The starting design is a 73-residue minibinder that lays a short strand alongside a strand of its target, a tetratricopeptide repeat protein from Shewanella.

Target sequence: MKTLPTLIAASLLLASSPMVMADAAENSRYKMVLIEDTPGVDAIQSGDLIEGIELTKSAKHSAIDTYTRNLNLCVGYTKLSQFDVAEKACSDAVRMAVNEETLPSMRMRAYAFNNRGVMKVLANDNIGALEDFRQAAKATKDPIYKQNLTRLEAALNSLETGTL

Starting binder: PLTPEEVAELEAAFLSFSDRKARVTYGNAPPPSSSADDPDAASPDSSEYLQPSAEDAAREREEFERWLRRRAP

This is the structural model for those sequences.
Amino acid sequence: MKTLPTLIAASLLLASSPMVMADAAENSRYKMVLIEDTPGVDAIQSGDLIEGIELTKSAKHSAIDTYTRNLNLCVGYTKLSQFDVAEKACSDAVRMAVNEETLPSMRMRAYAFNNRGVMKVLANDNIGALEDFRQAAKATKDPIYKQNLTRLEAALNSLETGTL
Amino acid sequence: PLTPEEVAELEAAFLSFSDRKARVTYGNAPPPSSSADDPDAASPDSSEYLQPSAEDAAREREEFERWLRRRAP
Repeated sequence: MKTLPTLIAASLLLASSPMVMADAAENSRYKMVLIEDTPGVDAIQSGDLIEGIELTKSAKHSAIDTYTRNLNLCVGYTKLSQFDVAEKACSDAVRMAVNEETLPSMRMRAYAFNNRGVMKVLANDNIGALEDFRQAAKATKDPIYKQNLTRLEAALNSLETGTL
Repeated sequence: PLTPEEVAELEAAFLSFSDRKARVTYGNAPPPSSSADDPDAASPDSSEYLQPSAEDAAREREEFERWLRRRAP
């Protein structure tokens, strides 16, 4: 009987198809923040990621401060799906935003936590993403932070109940 | 402890950073058509930049002033 290998292959295809396709559309809805008027930012926004990242990395400190550099690199590397280097840039921006010795800003904290949260969603660290989104929504009341948090909570609740 | 000149520089830095524009973007690098098909494109948060509410801007200024007082002579 010439049967079982074909059925097994069909079963594997069925198990993987529907959930993977839906995740791409859902992941495109998480909002990140870029700081404008900096070297490389327009290229990052337009999707010319290699050039945008290089311009942002190589810019002199007179053209971009270290927090803003790391914040925008977090976005660039996240869009490029290089989550290892993205995590470093995102976490460095958070570290600078929460440092009591630097200029305080609720916006700096919100931007950095939010962007790291989106990076973590895309890197499949949902617990870390929830923590970061909660910090962003606590820091300021801009609706994008609560939108990201609510979106992730709904996605995780659907997985727990088996509804997608 | 901060000198009066350092205080003035920190106030200028705070104002300069407060004037920077922040833009909304996304975590993926979708195909060029994705923005045209994005149902969130019409939402208030899909605007080209973020502006803090007056309440948030006031709270941010209050936080900066408190931080500065702890460090001023």

All structures and binding effects here come from computer modelling, and none was measured. Target residues are always marked as such; the rest are the binder's.

The backbones of Lys21, Arg23 and Thr25 pair with target Glu36, Leu34 and Met32. From the first helix, Phe17 rests against target Ile35, Tyr67 and Met108. The third helix follows the target from Glu100 to Arg109, with binder Glu60 forming a salt bridge to target Arg107. Each step below builds on the current lead, the best design up to that point.

What does p.Asp45Arg/p.Glu60Lys/p.Glu63Gln do to the starting design?

It ranks far worse, and the binder can no longer be placed reliably. Glu60 and Glu63 had salt bridges to target Arg107 and Arg109, while Asp45 had no stable partner. Reversing one bridging charge and removing the other probably unseats the third helix.

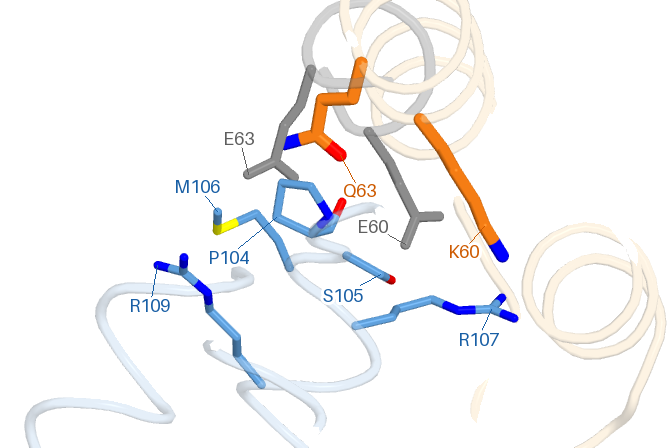
The swaps p.Glu60Lys/p.Glu63Gln near target Arg107 and Arg109, with old side chains gray, new ones orange and target residues blue. Dashes in these pictures mark polar contacts in a single prediction; the text goes by what most predictions agree on, which may be fewer bonds.

How does p.Ala29Pro/p.Pro44Tyr fare?

It comes out ahead in the prediction and becomes the current lead. Both new residues only graze target Arg29, but Asn28 gains hydrogen bonds to target Arg29 and Tyr30, and Pro30 settles against that arginine. The rearranged loop may more than repay its lost backbone bonds to target Lys79.

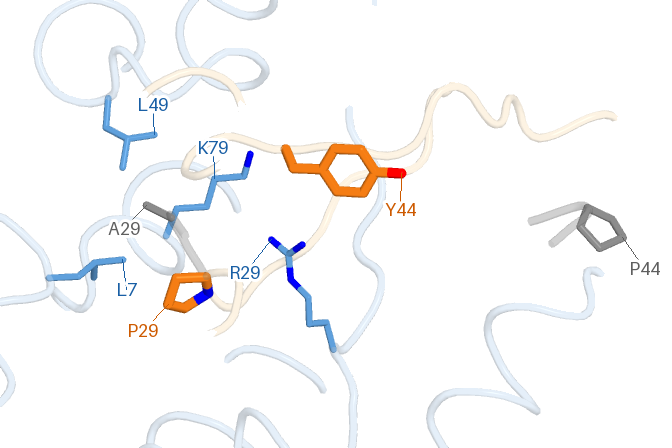
The swaps p.Ala29Pro/p.Pro44Tyr with target Arg29, Leu49 and Lys79.

What comes of p.Asn28Pro/p.Asp45Tyr/p.Glu60Asp?

Computed binding goes down. Pro28 still touches target Leu122 but, lacking a hydrogen-bond donor, makes none of Asn28's bonds. Tyr45 trades a bond to target Gln45 for contact with target Ser46, and Asp60 keeps the salt bridge. The lost loop bonds are a plausible cost, though no swap is isolated.

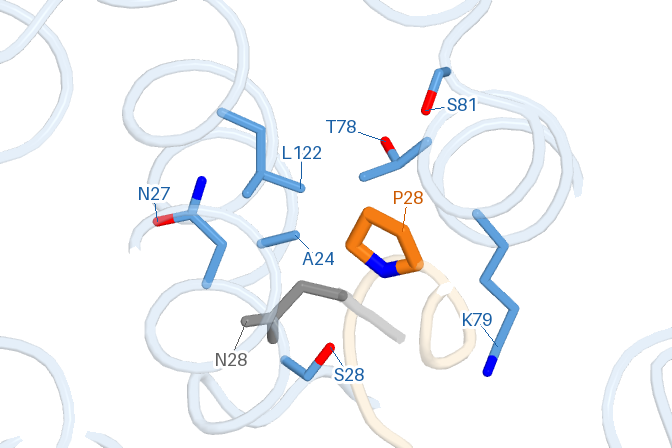
The swap p.Asn28Pro beside target Asn27, Ser28 and Leu122.

Where does p.Asn28Gln/p.Pro29Tyr/p.Trp67Gly land?

It ranks better, and all three swaps carry forward. Gln28 and Tyr29 hydrogen-bond to the target backbone at Ser28 and Ser46, respectively. Gly67 gives up the tryptophan's hold on the target around Thr102, while Leu10 reaches that threonine and Phe17 adds target Arg107 and Tyr111. Either the anchored loop or a closer-fitting first helix could explain the gain.

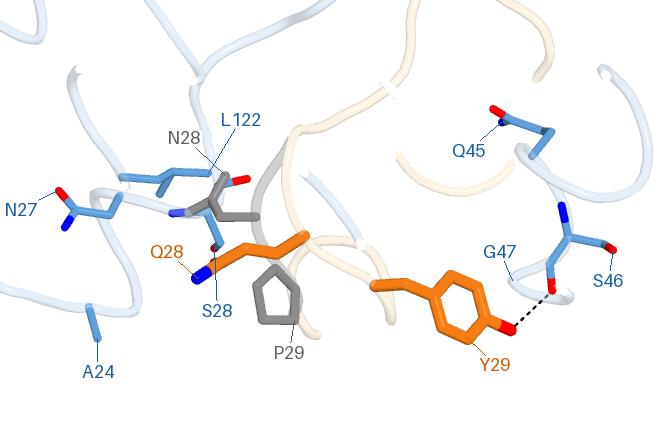
The swaps p.Asn28Gln/p.Pro29Tyr among target Ser28, Ser46, Gly47 and Leu122.

What happens with p.Leu10Ser/p.Leu50Tyr/p.Phe64Leu?

The result is a far poorer predicted binder. Leu10 and Phe64 both covered target Leu103, and neither smaller replacement does. Tyr50 keeps target Tyr111 but leaves target Val33, Asp142 and Ile144. Thinner hydrophobic packing at both sites is the likely cause.

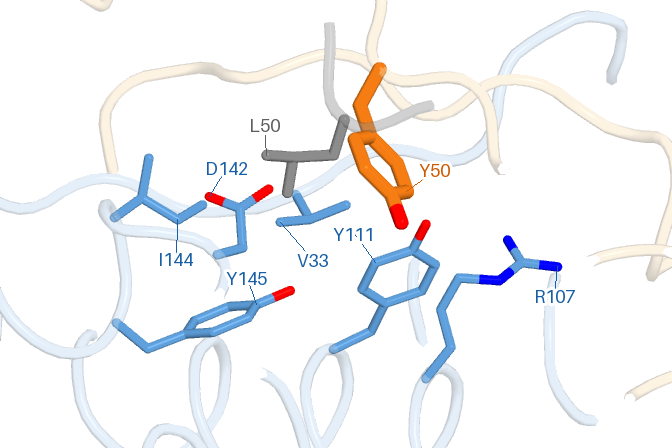
The swap p.Leu50Tyr with target Val33, Arg107, Tyr111 and Ile144.

How does p.Arg20Pro/p.Thr25Leu/p.Glu60Met compare with the current lead?

It falls far behind in the prediction, with no dependable placement on the target. Arg20 and Glu60 had salt bridges to target Asp65 and Arg107, and Thr25 hydrogen-bonded to target Gln45 and Lys79. Nonpolar side chains can supply none of these links, so the step probably removes several anchors at once.

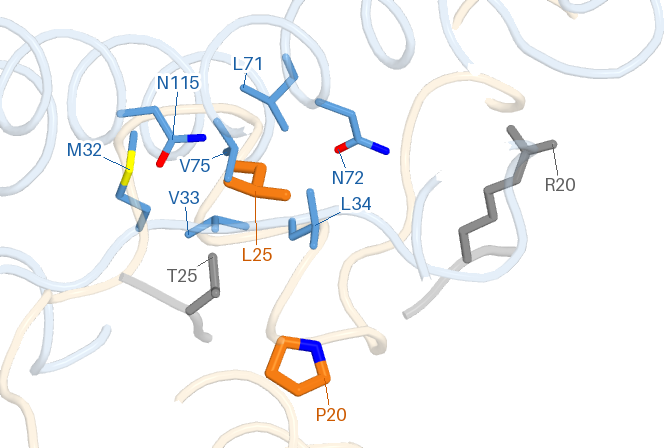
The swaps p.Arg20Pro/p.Thr25Leu, laid onto the earlier design's pose, with target Met32, Leu34 and Val75.

What is the effect of p.Phe17Trp/p.Thr25Gln/p.Tyr29Gln?

Computed binding drops sharply. Trp17 keeps target Met108 and Tyr111 but loses target Ile35, Tyr67 and Arg107, suggesting that the larger ring fits poorly. Gln29 lets go of target Ser46. Gln25 preserves the strand pairing, though its side chain no longer hydrogen-bonds to target Gln45.

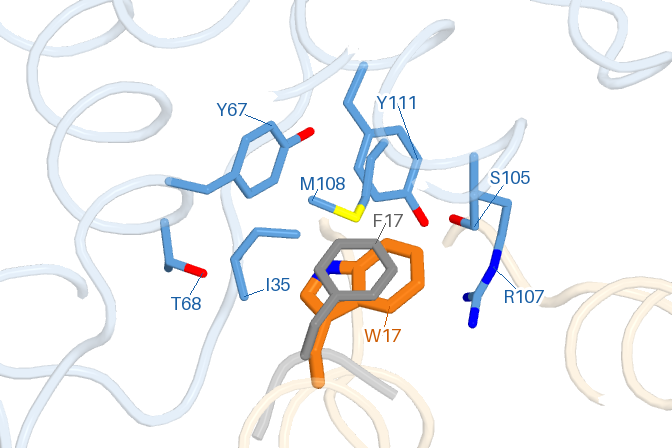
The swap p.Phe17Trp among target Ile35, Tyr67, Met108 and Tyr111.

And p.Arg20Gln/p.Glu48Ala?

This step ranks about level, so the current lead stays. Gln20 retains only target Ile35, losing the salt bridge to target Asp65, and Ala48 drops the bridge to target Lys31. Those charge pairs appear dispensable, unless gains such as a backbone bond from Gly27 to target Tyr30 offset them.

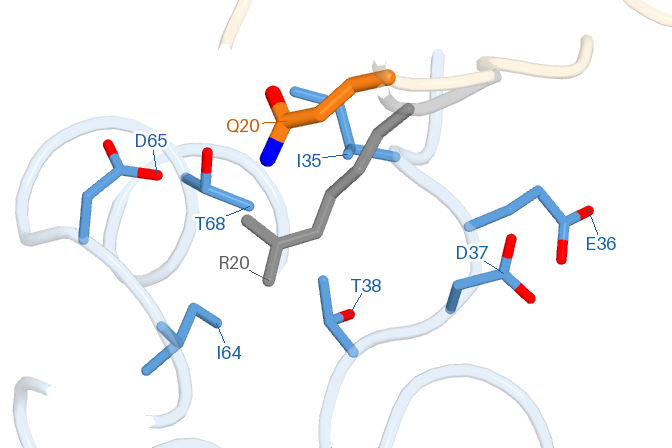
The swap p.Arg20Gln near target Ile35, Asp37 and Asp65.

What follows from p.Val24Ser/p.Tyr44Leu?

The design underperforms badly in silico. Val24 lay against target Lys31 and Tyr44 hydrogen-bonded to target Arg29, whereas their replacements hardly reach the target. The binder also shifts, drawing Phe17 off target Ile35 and Arg107. One or both original residues may help hold the overall alignment.

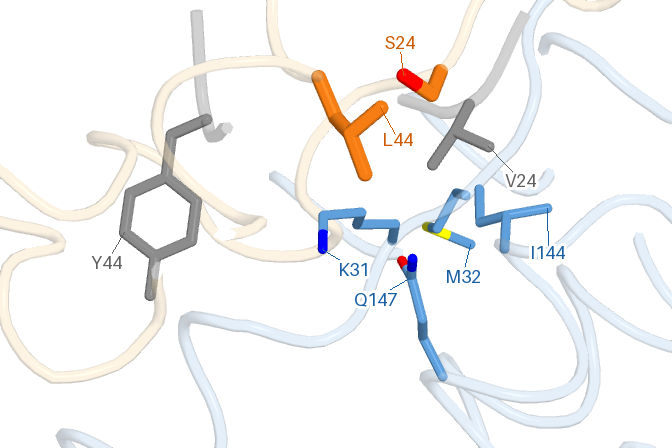
The swaps p.Val24Ser/p.Tyr44Leu near target Lys31 and Ile144, with the old binder laid onto the new pose.

How does p.Leu10Phe/p.Leu68Asp turn out?

It ranks far worse. Phe10 touches a wider patch, including target Tyr67, Met96 and Met108, but leaves target Leu103, as does the charged Asp68. The new contacts apparently cannot make up for uncovering that leucine and separating Phe17 from target Tyr67.

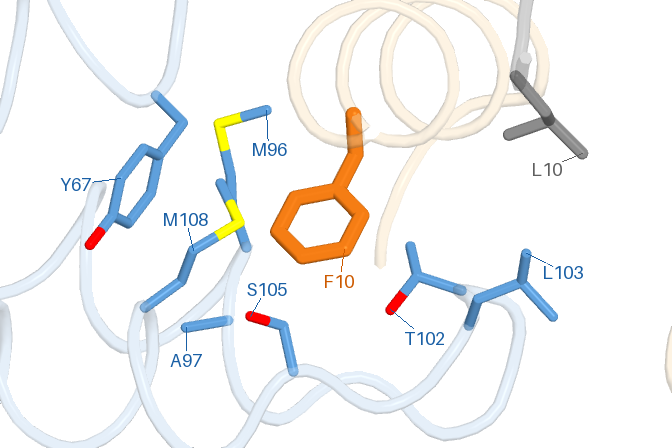
The swap p.Leu10Phe near target Tyr67, Met96 and Leu103, with the old binder laid onto the new pose.

What about p.Phe17Trp/p.Ala58Arg?

Predicted binding is much weaker. Position 58 has no lasting target contact in either form, while Trp17 loses target Ile35, Tyr67 and Tyr111. Both designs with tryptophan here show reduced packing, which points to a site sized for phenylalanine.

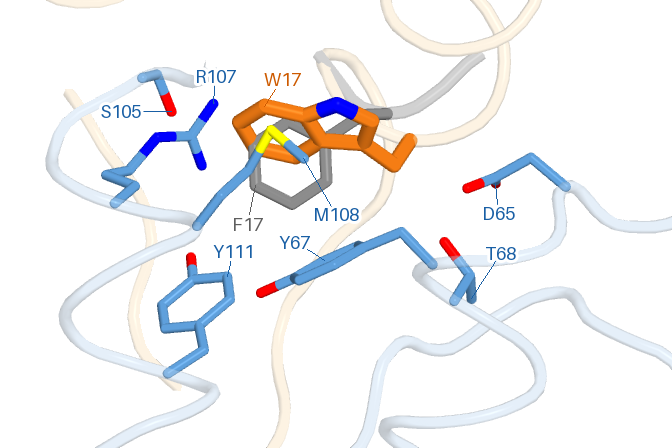
The swap p.Phe17Trp with target Tyr67, Arg107, Met108 and Tyr111.

Where does p.Tyr29Met/p.Glu60Lys leave the design?

It comes out far behind in the prediction. Met29 lacks tyrosine's ring and hydroxyl and loses the bond to target Ser46. Lys60 puts a positive charge beside target Arg107, presumably turning an attraction into a repulsion. Either change could contribute.

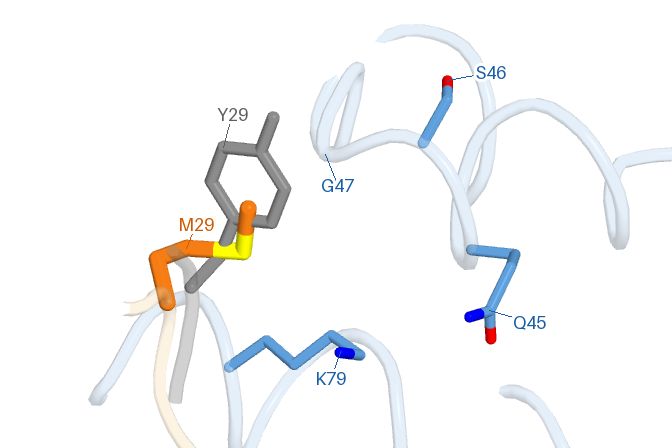
The swap p.Tyr29Met beside target Ser46, Gly47 and Lys79.

What does p.Asp19Ser/p.Asp45Arg bring?

It outperforms the current lead in silico and takes its place. Neither position holds a steady target contact before or after, so the contacts do not explain the gain. Arg45 also appeared in the first step, making the glutamate swaps the likelier source of that loss.

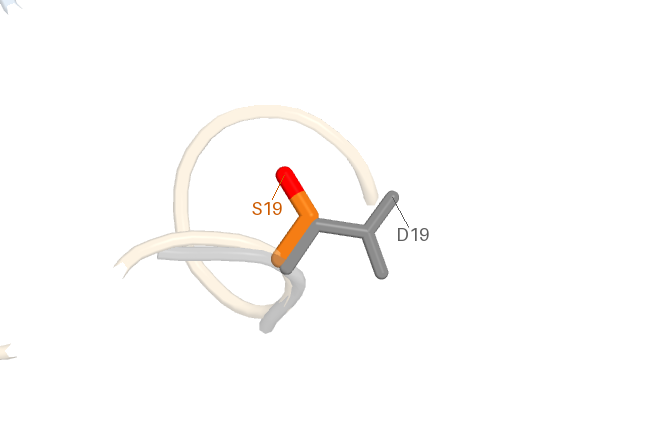
The swap p.Asp19Ser, with no target residue close enough to draw.

How does the design respond to p.Glu60Asp/p.Gly67Thr?

Its computed binding falls steeply. Asp60 still bridges to target Arg107, and Thr67 meets target Pro104. In the first helix, however, Leu10 loses target Thr102 and Ser16 loses a hydrogen bond to target Asp65. Changes in the third helix may disturb how the first one sits.

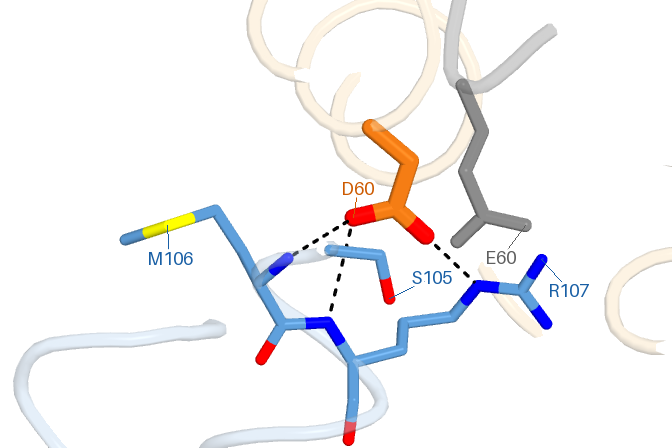
The swap p.Glu60Asp with target Ser105, Met106 and Arg107.

What results from p.Ala22Val/p.Arg59Lys/p.Glu60Asp?

This is a much poorer predicted binder. The local contacts offer little explanation: Val22 adds target Val33, Lys59 reaches target Met106, and Asp60 gains hydrogen bonds. The cost may lie elsewhere, as Ser16 parts from target Asp65 and Phe17 from target Tyr67.

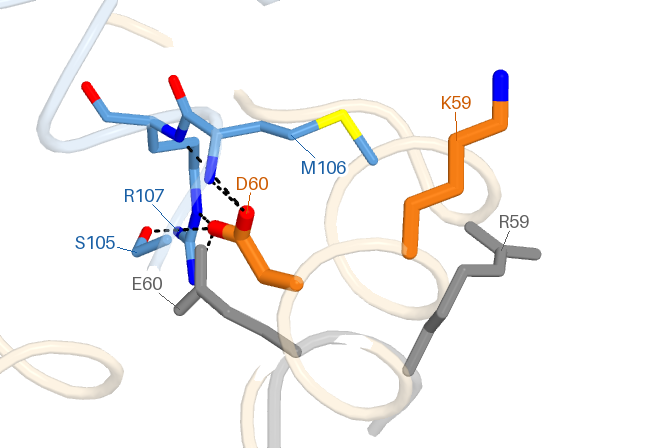
The swaps p.Arg59Lys/p.Glu60Asp beside target Ser105, Met106 and Arg107.

How does p.Leu10Lys/p.Val24Ile/p.Gly67Leu rank?

It ranks worse than the current lead. Ile24 adds target Ile144 and Leu67 leans on target Leu103, but Lys10 loses target Thr102 and Ser16 again loses target Asp65. Placing a charge against a largely nonpolar patch may outweigh the added packing.

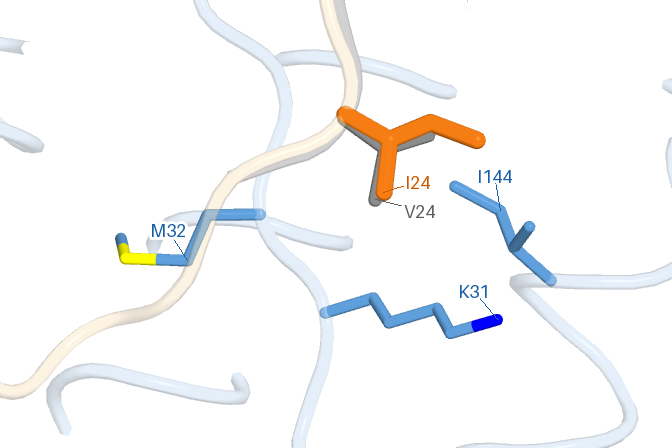
The swap p.Val24Ile with target Lys31, Met32 and Ile144.

What does the combination p.Ala22Val/p.Glu60Asp/p.Gly67Thr do?

It underperforms in silico by a wide margin. Val22 gains target Val33, Thr67 touches target Pro104, and Asp60 keeps its salt bridge. Yet Leu10 comes off target Leu103 and Ser16 off target Asp65, again suggesting a displaced first helix.

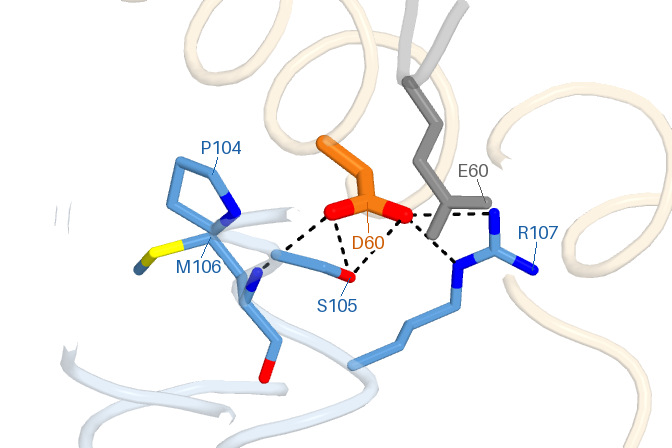
The swap p.Glu60Asp alongside target Pro104, Ser105, Met106 and Arg107.

And how does p.Ala22Val/p.Gly67Thr do?

It ranks far worse, even with Glu60 intact, so Asp60 is not needed for a loss of this size. Val22 presses on target Val33 and Thr67 on target Leu103, while Ser16 loses target Asp65 and Phe17 loses target Arg107. Extra bulk at one or both small positions may keep the first helix from seating.

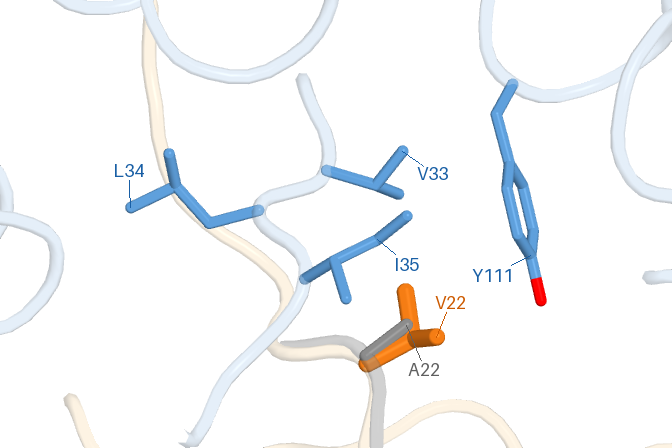
The swap p.Ala22Val among target Val33, Leu34, Ile35 and Tyr111.

Which design is best overall?

It is the one carrying p.Asp19Ser/p.Asn28Gln/p.Ala29Tyr/p.Pro44Tyr/p.Asp45Arg/p.Trp67Gly, a far better predicted binder than the start, with a confidently modelled interface.

Final binder: PLTPEEVAELEAAFLSFSSRKARVTYGQYPPPSSSADDPDAASYRSSEYLQPSAEDAAREREEFERGLRRRAP

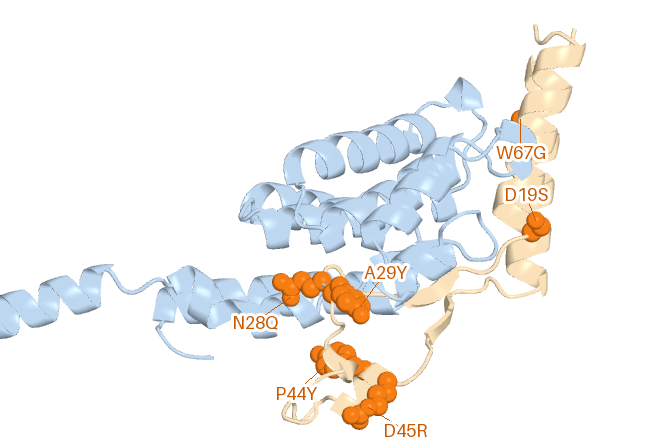
The final complex, with the target pale blue, the binder pale orange and side chains that differ from the start as orange spheres.

What does this target want from a binder?

The predictions favor backbone pairing from binder residues 21 to 25 along target Met32 to Glu36, supported by closely fitted hydrophobic side chains. These are Phe17 among target Ile35, Tyr67 and Met108, Leu50 against target Val33 and Ile144, and Leu10, Phe64 and Leu68 around target Leu103. The preferred polar partners are Glu60 for target Arg107, Thr25 for target Gln45 and Lys79, Gln28 for target Ser28, Tyr29 for target Ser46 and Tyr44 for target Arg29. They also favor keeping Ala22 and Gly67 small and Val24 nonpolar.

The predictions disfavor tryptophan at 17, polar residues facing target Leu103, added bulk at 22 and 67, and every replacement tried for Glu60, even aspartate. Because the swaps came in groups, these single-position preferences remain inferences. New local contacts often accompany a lower ranking when the first helix loses its own, so a swap is best judged across the whole modelled interface.